# Designing a minibinder against a Flavobacteriales DUF1573 protein

The target is a DUF1573 domain-containing protein from Flavobacteriales: MRHPITLSLCLLMASSLNAQVPKPATTHGPLITFEKTEHDYGTIEQGADGACEFPFTNTGDEPLIISQFRTSCGCLVPSWDRDPVLPGKKGSVRLRYDTNRVGPINKSATVTSNSVDQPVLVLRIKGLVRPRPEEVASPAPTPSH

The starting design is a helical minibinder of 63 residues: QSLEELKRYNRENLERIQREKGISEEEVRRRFERLLGRSSGSPEDEREFERKFKIFLEWLLAQ

Structure prediction before any mutation:
């Protein structure tokens, strides 16, 4: 009487019991932690305000500096404060999309910093710009009688 | 604030760091260059450099 199934179950149980690798208790150096890495404009009208903001915190223990903030398209204008962000302090980076461009929005921007875990980080924007309805000239009044 | 006033402020804080923390000017500048250098693009203008340096020195003094 042999139970080869018991050996198979033990092997599967052992594999299932592998715990996640423990994360370090502390991480030394600057750490950039964004509240979000994607912004969804939804559906917006042509000419709408294309500004958006990506707030972050320096969750590390050394000063954080963003050395570069680049976009893949001239339609997307980046800006950021060049001052170091001290431990525990907040900062932000900002993008402005050219909403005169009708159609889908699917663009990215790259943040380069001295963060020890994410020295190169990609932010994304998405949405849809619909054409502004063209106003139809009112028809001339119909003459009476 | 003039660039000369900013530079004087930074020299004073650098002297304080050497006196109070025992860290030489060479070592302070090396640490600051490390903070800037890995991903630095174009050279920054002198005022921008000194403003970043001010923030770094104040942080070191607070340690």
């Amino acid at each position: 009487m042999r139970h080869p199934i018991t050996l198979s179950l033990c092997l599967l149980m052992a594999s299932s019991l592998n715990a996640q690798v423990p994360k370090p208790a502390t991480t030394h150096g600057p750490l950039i932690t964004f509240e979000k890495t994607e912004h969804d404009y939804g559906t917006i009208e042509q000419g709408a305000d294309g500004a958006c903001e990506f707030p972050f915190t320096n969750t590390g223990d050394e000063p954080l500096i963003i050395s570069q903030f680049r976009t893949s398209c001239g339609c997307l204008v980046p800006s950021w404060d060049r001052d170091p962000v001290l431990p525990g302090k907040k900062g932000s980076v900002r993008l402005r999309y050219d909403t005169n461009r009708v159609g889908p929005i699917n663009k990215s921007a790259t943040v380069t910093s001295n963060s020890v875990d994410q020295p190169v980080l990609v932010l994304r924007i998405k949405g849809l710009v619909r054409p502004r309805p063209e106003e139809v000239a009112s028809p001339a009044p119909t003459p009476s009688h | 604030q003039s660039l000369e006033e900013l530079k004087r402020y930074n020299r004073e804080n650098l002297e304080r760091i050497q006196r109070e923390k025992g860290i030489s000017e060479e070592e302070v500048r090396r640490r600051f260059e490390r903070l800037l250098g890995r991903s630095s693009g174009s050279p920054e203008d002198e005022r921008e450099f000194e403003r970043k340096f001010k923030i770094f020195l104040e942080w070191l003094l607070a340690q």

All structures and binding outcomes here are predicted by computer, and none is measured in an assay.

The site lies mostly in target loops. Pro63, Ile65, Pro84, Leu86 and Pro87 offer nonpolar surface, bordered by charged Glu62, Arg82 and Asp83 and polar Ser67 and Asn114.

From the binder's second helix, Leu35 rests on target Pro63 and Ile65, and Ser39 makes a backbone hydrogen bond with target Ser67. From the third, Glu48, Lys52, Ile55 and Trp59 lie along the target surface from Arg82 toward Glu62, while Arg51 forms a salt bridge with target Asp83.

Each candidate is built from and compared with the template, the best design so far. Every replacement is in the binder.

## Phe35 and Phe39

Phenylalanine in place of both Leu35 and Ser39 is expected to weaken the complex greatly. The candidate has no dependable pose, so its contacts cannot be read. Two rigid rings may be too bulky where leucine met target Pro63 and Ile65 and a small serine approached target Ser67. The starting design remains the template.

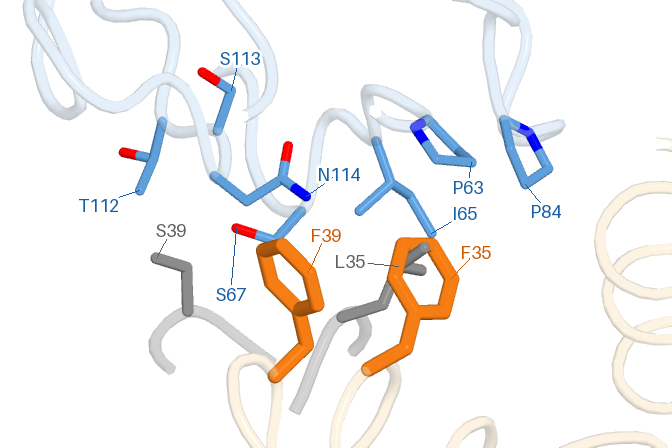
Phenylalanine in place of Leu35 and Ser39 near target Pro63, Ile65, Ser67 and Asn114, with old side chains gray, new ones orange and target residues blue. Only one of the repeated predictions is pictured each time, with dashes for its possible hydrogen bonds; some don't hold up in repeat predictions, and the text doesn't count them.

## Phe35, Glu52 and Val55

With the template as the baseline, phenylalanine in place of Leu35, glutamate in place of Lys52 and valine in place of Ile55 sharply lower predicted affinity. Again the binder cannot be placed reliably. Phe35 is common to both candidates, which casts suspicion on it, but reversing a charge beside target Pro84 or shortening the side chain over target Leu86 could also contribute.

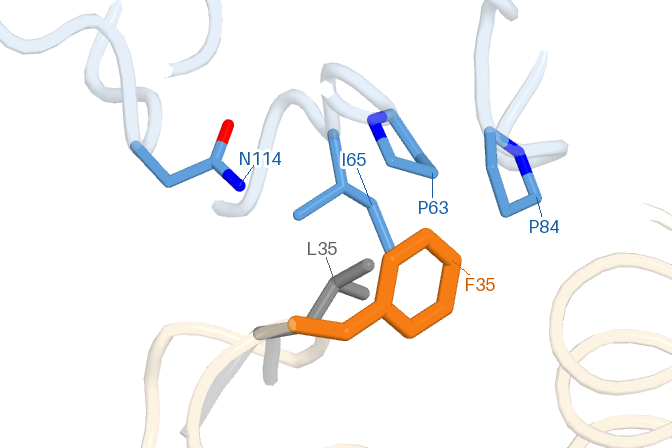
Phenylalanine in place of Leu35, overlaid on the earlier design's pose, with target Pro63, Ile65, Pro84 and Asn114.

## Leu17 and Met35

Introducing leucine in place of Ile17 and methionine in place of Leu35 greatly raises predicted affinity. Position 17, in the first helix, has no lasting target contact before or after. Met35 keeps the packing against target Pro63 and Ile65 and adds a backbone hydrogen bond with target Asn114.

Methionine is nonpolar, unbranched and flexible, which may let the helix settle more comfortably, although an indirect effect of Leu17 cannot be excluded. This candidate becomes the template.

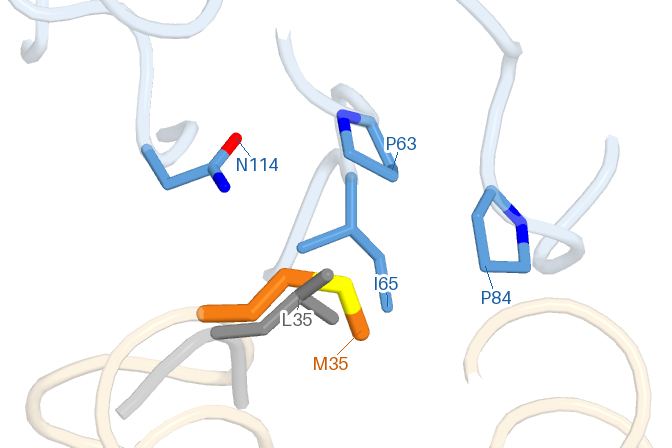
Methionine in place of Leu35, with target Pro63, Ile65, Pro84 and Asn114.

## Arg35 and Phe51

If arginine is put in place of Met35 and phenylalanine in place of Arg51, predicted binding falls steeply. No trustworthy pose emerges. Either replacement is a plausible cause: one brings a charge to the nonpolar target Pro63 and Ile65, and the other removes the salt-bridge partner of target Asp83.

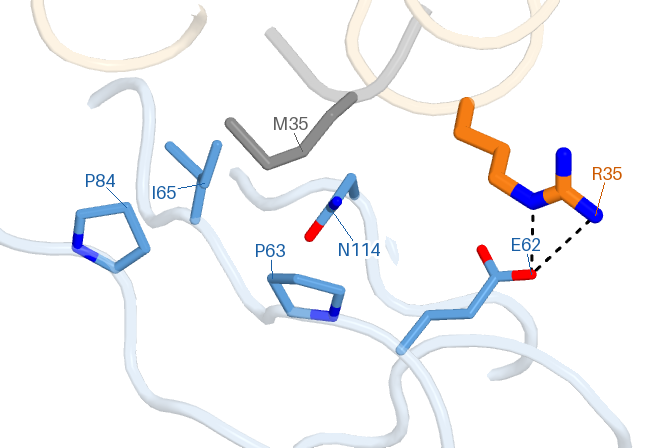
Arginine in place of Met35, with target Glu62, Pro63, Ile65, Pro84 and Asn114.

## Tyr52 and Tyr59

Computationally, the binder carrying tyrosine in place of both Lys52 and Trp59 binds far less favorably than the template. Yet Tyr52 retains the packing against target Ile65, Arg82 and Pro84 and hydrogen-bonds to the Arg82 backbone. Tyr59 still covers target Glu62, Pro63 and Leu86, reaches Pro87 and bonds to the Asp61 backbone. Binder Arg38 even gains a salt bridge with target Glu62.

These contacts do not explain the loss, a reminder that additional contacts need not make a better design.

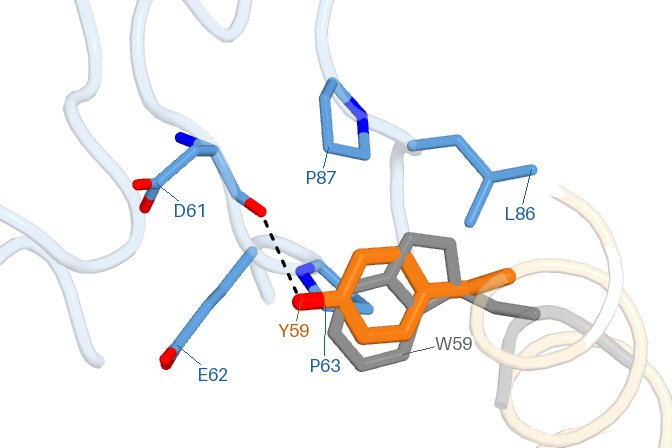
Tyrosine in place of Trp59, with target Asp61, Glu62, Pro63, Leu86 and Pro87.

## Leu35 and Asn39

Leucine in place of Met35, with asparagine in place of Ser39, is expected to weaken the complex. Leu35 still meets target Pro63 and Ile65, but the backbone hydrogen bond with target Asn114 disappears. Neither serine nor asparagine at 39 holds a lasting contact here. Because Leu17 is still present, the result suggests that methionine contributed to the earlier gain, though Asn39 may carry its own cost.

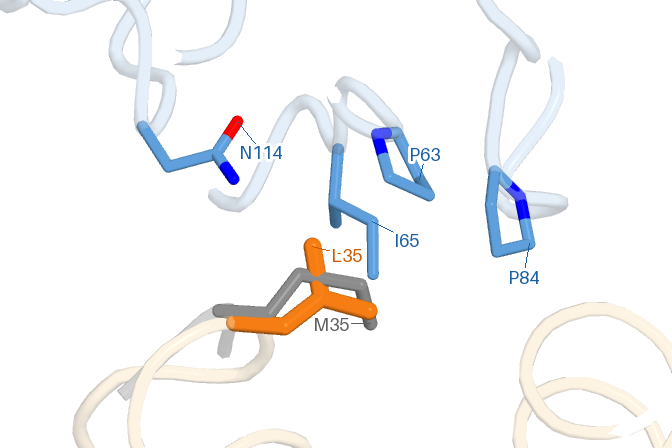
Leucine in place of Met35, with target Pro63, Ile65, Pro84 and Asn114.

## Leu35, His51 and Val55

Relative to the template, leucine in place of Met35, histidine in place of Arg51 and valine in place of Ile55 lower predicted affinity. The pose shifts, moving position 35 from target Pro63 and Ile65 to target Pro30 and Glu62. His51 offers target Asp83 a hydrogen bond instead of a salt bridge. Val55 reaches only target Pro84, whereas isoleucine also covered Asp83 and Leu86.

Binder Ser39 gains contacts with target Ser67, Ser113 and Asn114, but these apparently do not offset the looser hold of the third helix.

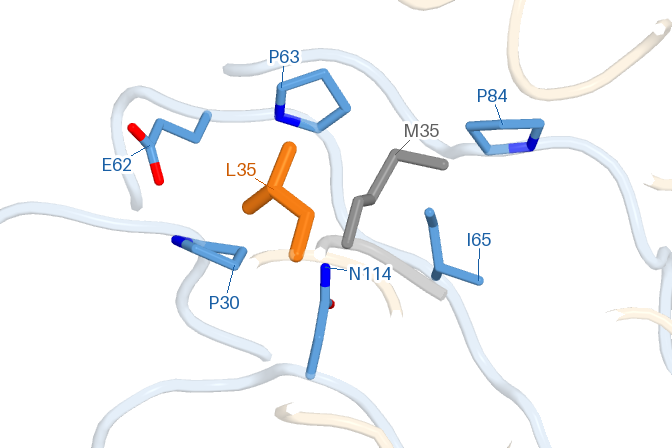
Leucine in place of Met35, with target Pro30, Glu62, Pro63, Ile65, Pro84 and Asn114.

## Ala39 and Val52

Introducing alanine in place of Ser39 and valine in place of Lys52 raises predicted affinity. Ala39 packs against target Asn114 and makes a backbone hydrogen bond with target Ser67, which needs no side-chain hydroxyl. Val52 keeps the contact with target Pro84 but leaves Ile65 and Arg82. Binder Glu44 now forms a salt bridge with that arginine.

Alanine favors helices, and removing lysine takes a positive charge away from target Arg82. Either effect could help. Both replacements pass into the template.

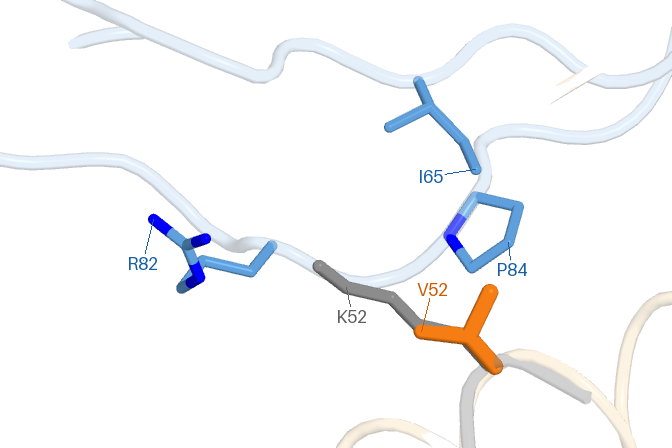
Valine in place of Lys52, with target Ile65, Arg82 and Pro84.

## Phe41, Ala43 and Glu47

If phenylalanine is put in place of Gly41, alanine in place of Pro43 and glutamate in place of Arg47, predicted binding goes up. Gly41, in the loop between the second and third helices, only grazed target Ser67. Phe41 lies against target Ile65, Ser67 and Arg82, where a flat ring suits both the isoleucine and the long arginine side chain.

Ala43 brushes target Arg82, and binder Ser42 gains a backbone hydrogen bond with it. Position 47 stays out of contact. The ring is the most visible addition, but the gain belongs to the set, and all three enter the template.

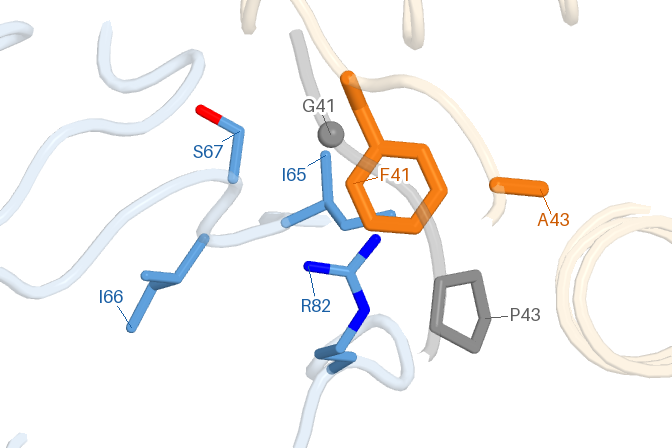
Phenylalanine in place of Gly41 and alanine in place of Pro43, with target Ile65, Ile66, Ser67 and Arg82.

## Tyr6 and Pro43

In the model, the binder carrying tyrosine in place of Leu6 and proline in place of Ala43 binds less favorably than the template. Neither new residue holds the target. Nearby, however, Phe41 leaves target Ile65, and Ala39 loses its bond with target Ser67 and its packing on Asn114. Proline restricts the backbone and may misalign the loop, although Tyr6 could also disturb the fold.

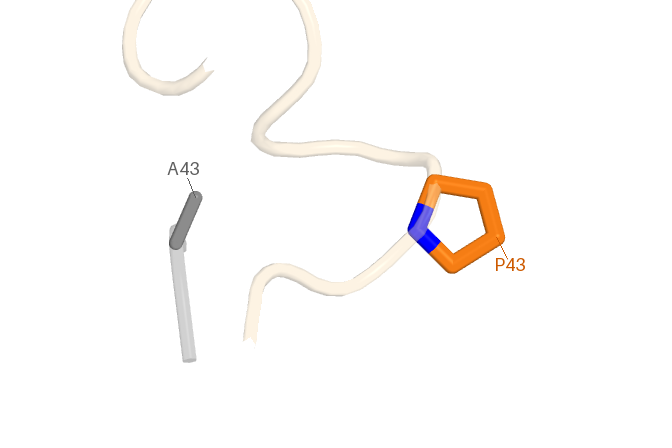
Proline in place of Ala43, with the old binder overlaid on the new pose and no target residue near enough to draw.

## Glu36 and Met55

Glutamate in place of Leu36, with methionine in place of Ile55, is expected to weaken the complex. Position 36 loses its light touch on target Ile65, a poor partner for a carboxylate. Met55 keeps target Asp83 and Pro84 but misses Leu86, as valine did. Isoleucine's shape may matter more here than nonpolar character alone.

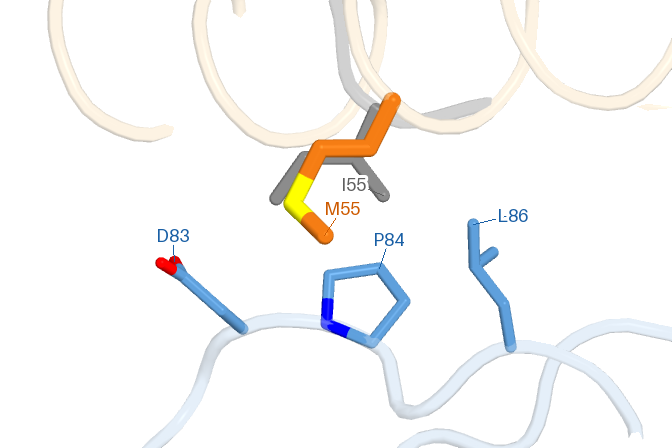
Methionine in place of Ile55, with target Asp83, Pro84 and Leu86.

## Arg35, Gln41 and Met56

Against the template, arginine in place of Met35, glutamine in place of Phe41 and methionine in place of Phe56 sharply lower predicted affinity. The pose shifts. Arg35 forms a salt bridge with target Glu62, abandoning methionine's now light contacts with Pro63 and Ile65, and Met56 presses more firmly on target Pro63.

Gln41 loses all the ring's contacts, and the backbone bonds from binder Ala39 and Ser42 vanish. The new salt bridge seems a poor exchange for an anchored loop.

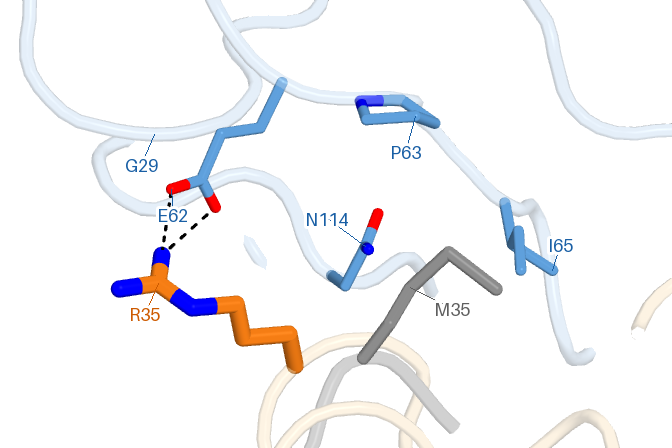
Arginine in place of Met35, with target Gly29, Glu62, Pro63, Ile65 and Asn114.

## Leu39 and Leu41

Introducing leucine in place of both Ala39 and Phe41 greatly lowers predicted affinity. Leu39 packs against target Ser67, Ser113 and Asn114 but lacks the backbone bond with Ser67. Leu41 has no lasting contact, and binder Ser42 and Glu44 both release target Arg82. Extra bulk at 39 may hold the loop away just as the smaller residue at 41 shortens its reach.

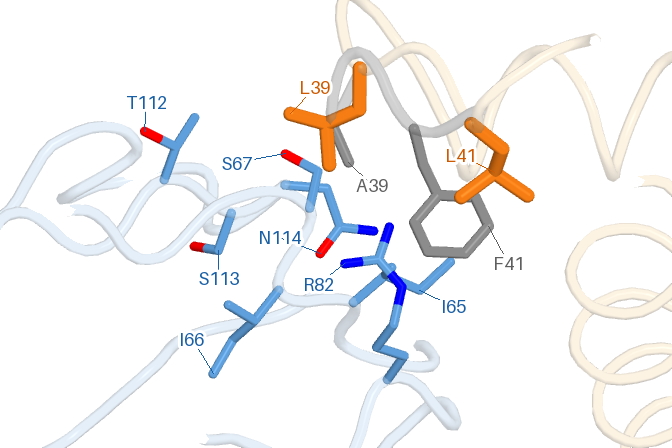
Leucine in place of Ala39 and Phe41, with target Ile65, Ser67, Arg82, Ser113 and Asn114 among the residues drawn.

## Arg26 and Gly40

If arginine is put in place of Glu26 and glycine in place of Ser40, predicted binding stays about level. Position 26 is out of contact with either charge, and position 40 merely grazes target Ser67 with or without a side chain. Both appear tolerant, and the template is retained.

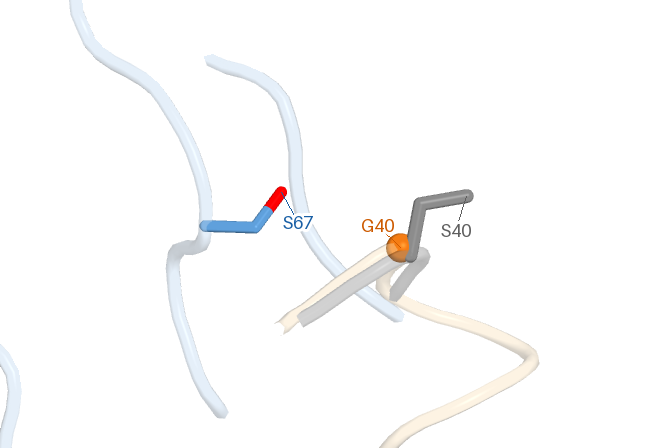
Glycine in place of Ser40, with target Ser67.

## Leu41 and Met52

Computationally, the binder carrying leucine in place of Phe41 and methionine in place of Val52 binds far less favorably than the template. Leu41 touches target Ser67 and Arg82, and Met52 touches target Pro84. Both lose target Ile65, which their predecessors share in this template, although binder Ala39 picks it up. Every candidate lacking the established ring at 41 has fared much worse, suggesting that it matters, though it is never changed alone.

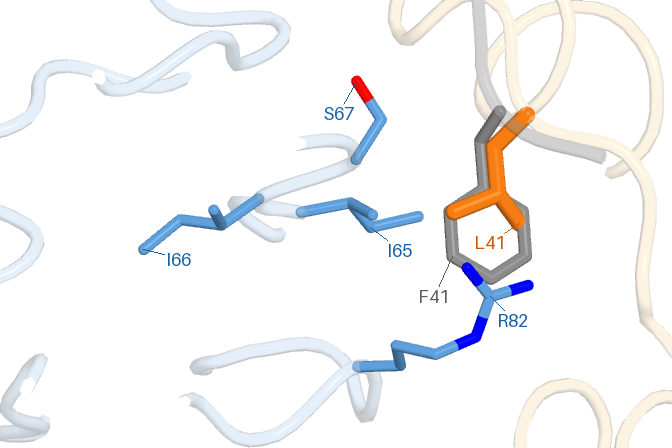
Leucine in place of Phe41, with target Ile65, Ile66, Ser67 and Arg82.

## Gln38 and His59

Glutamine in place of Arg38, with histidine in place of Trp59, is expected to weaken the complex greatly. Gln38 gives up light contacts with target Ser113, Asn114 and Val116. His59 keeps target Pro63 and Leu86 and trades Glu62 for Pro87, while the backbone bonds from binder Ala39 and Ser42 are lost. As with tyrosine, a smaller, more polar ring may cover this patch less well than tryptophan, but Gln38 could share the responsibility.

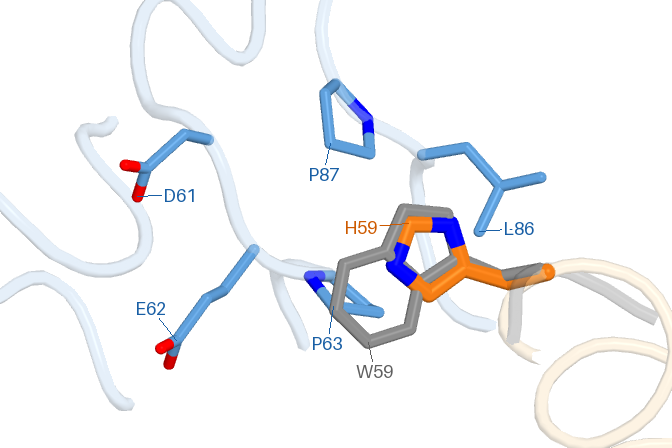
Histidine in place of Trp59, with target Asp61, Glu62, Pro63, Leu86 and Pro87.

## Gly40 and Gly44

With the template as the baseline, glycine in place of both Ser40 and Glu44 keeps predicted affinity about the same. Gly40 still grazes target Ser67, while Gly44 loses the salt bridge with target Arg82 and only brushes it. That bridge appears dispensable, perhaps because binder Glu48 also pairs with this arginine in the template. Neither replacement is carried forward.

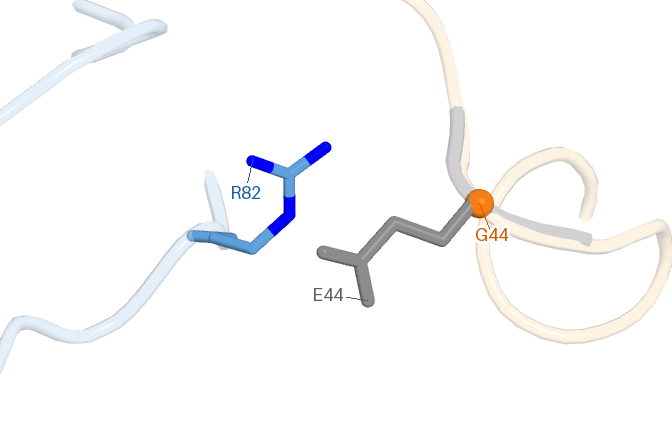
Glycine in place of Glu44, with target Arg82.

## The resulting design

The best design overall carries Leu17, Met35, Ala39, Phe41, Ala43, Glu47 and Val52: QSLEELKRYNRENLERLQREKGISEEEVRRRFERMLGRASFSAEDEEEFERVFKIFLEWLLAQ

It is predicted to bind far better than the starting design, and its interface is modelled with confidence.

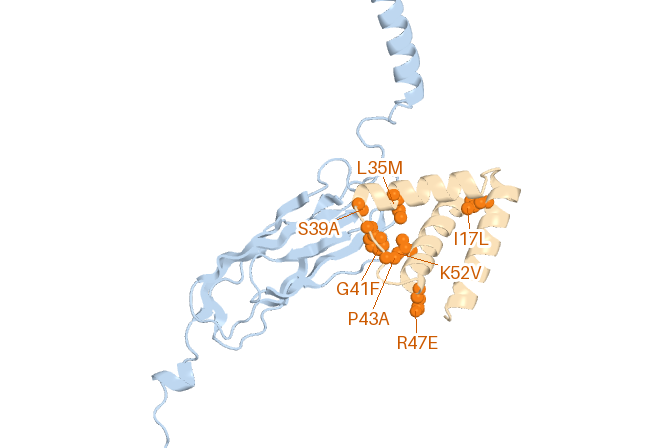
The whole final complex, with the target pale blue, the binder pale orange and side chains that differ from the start as orange spheres.

## What this target wants from a binder

The predictions favor close-fitting nonpolar side chains along the site: phenylalanine at binder position 41 against target Ile65, Ser67 and Arg82; valine at 52 against target Ile65 and Pro84; isoleucine at 55 across target Asp83, Pro84 and Leu86; and tryptophan at 59 over target Glu62, Pro63 and Leu86. Flexible methionine is preferred at 35, although its final contacts are light.

They also favor alanine at 39 and 43, with backbone hydrogen bonds from position 39 to target Ser67 and from 42 to target Arg82. Binder Arg51 pairs with target Asp83, and binder Glu48, never varied, with target Arg82. Positions 26, 40 and 44 tolerate the replacements tried.

The predictions disfavor phenylalanine or arginine at 35, bulk at 39, smaller side chains at 41 and 59, proline at 43, loss of the positive charge at 51 and loss of contact between position 55 and target Leu86. Because every candidate combines replacements, each single-position preference is an inference.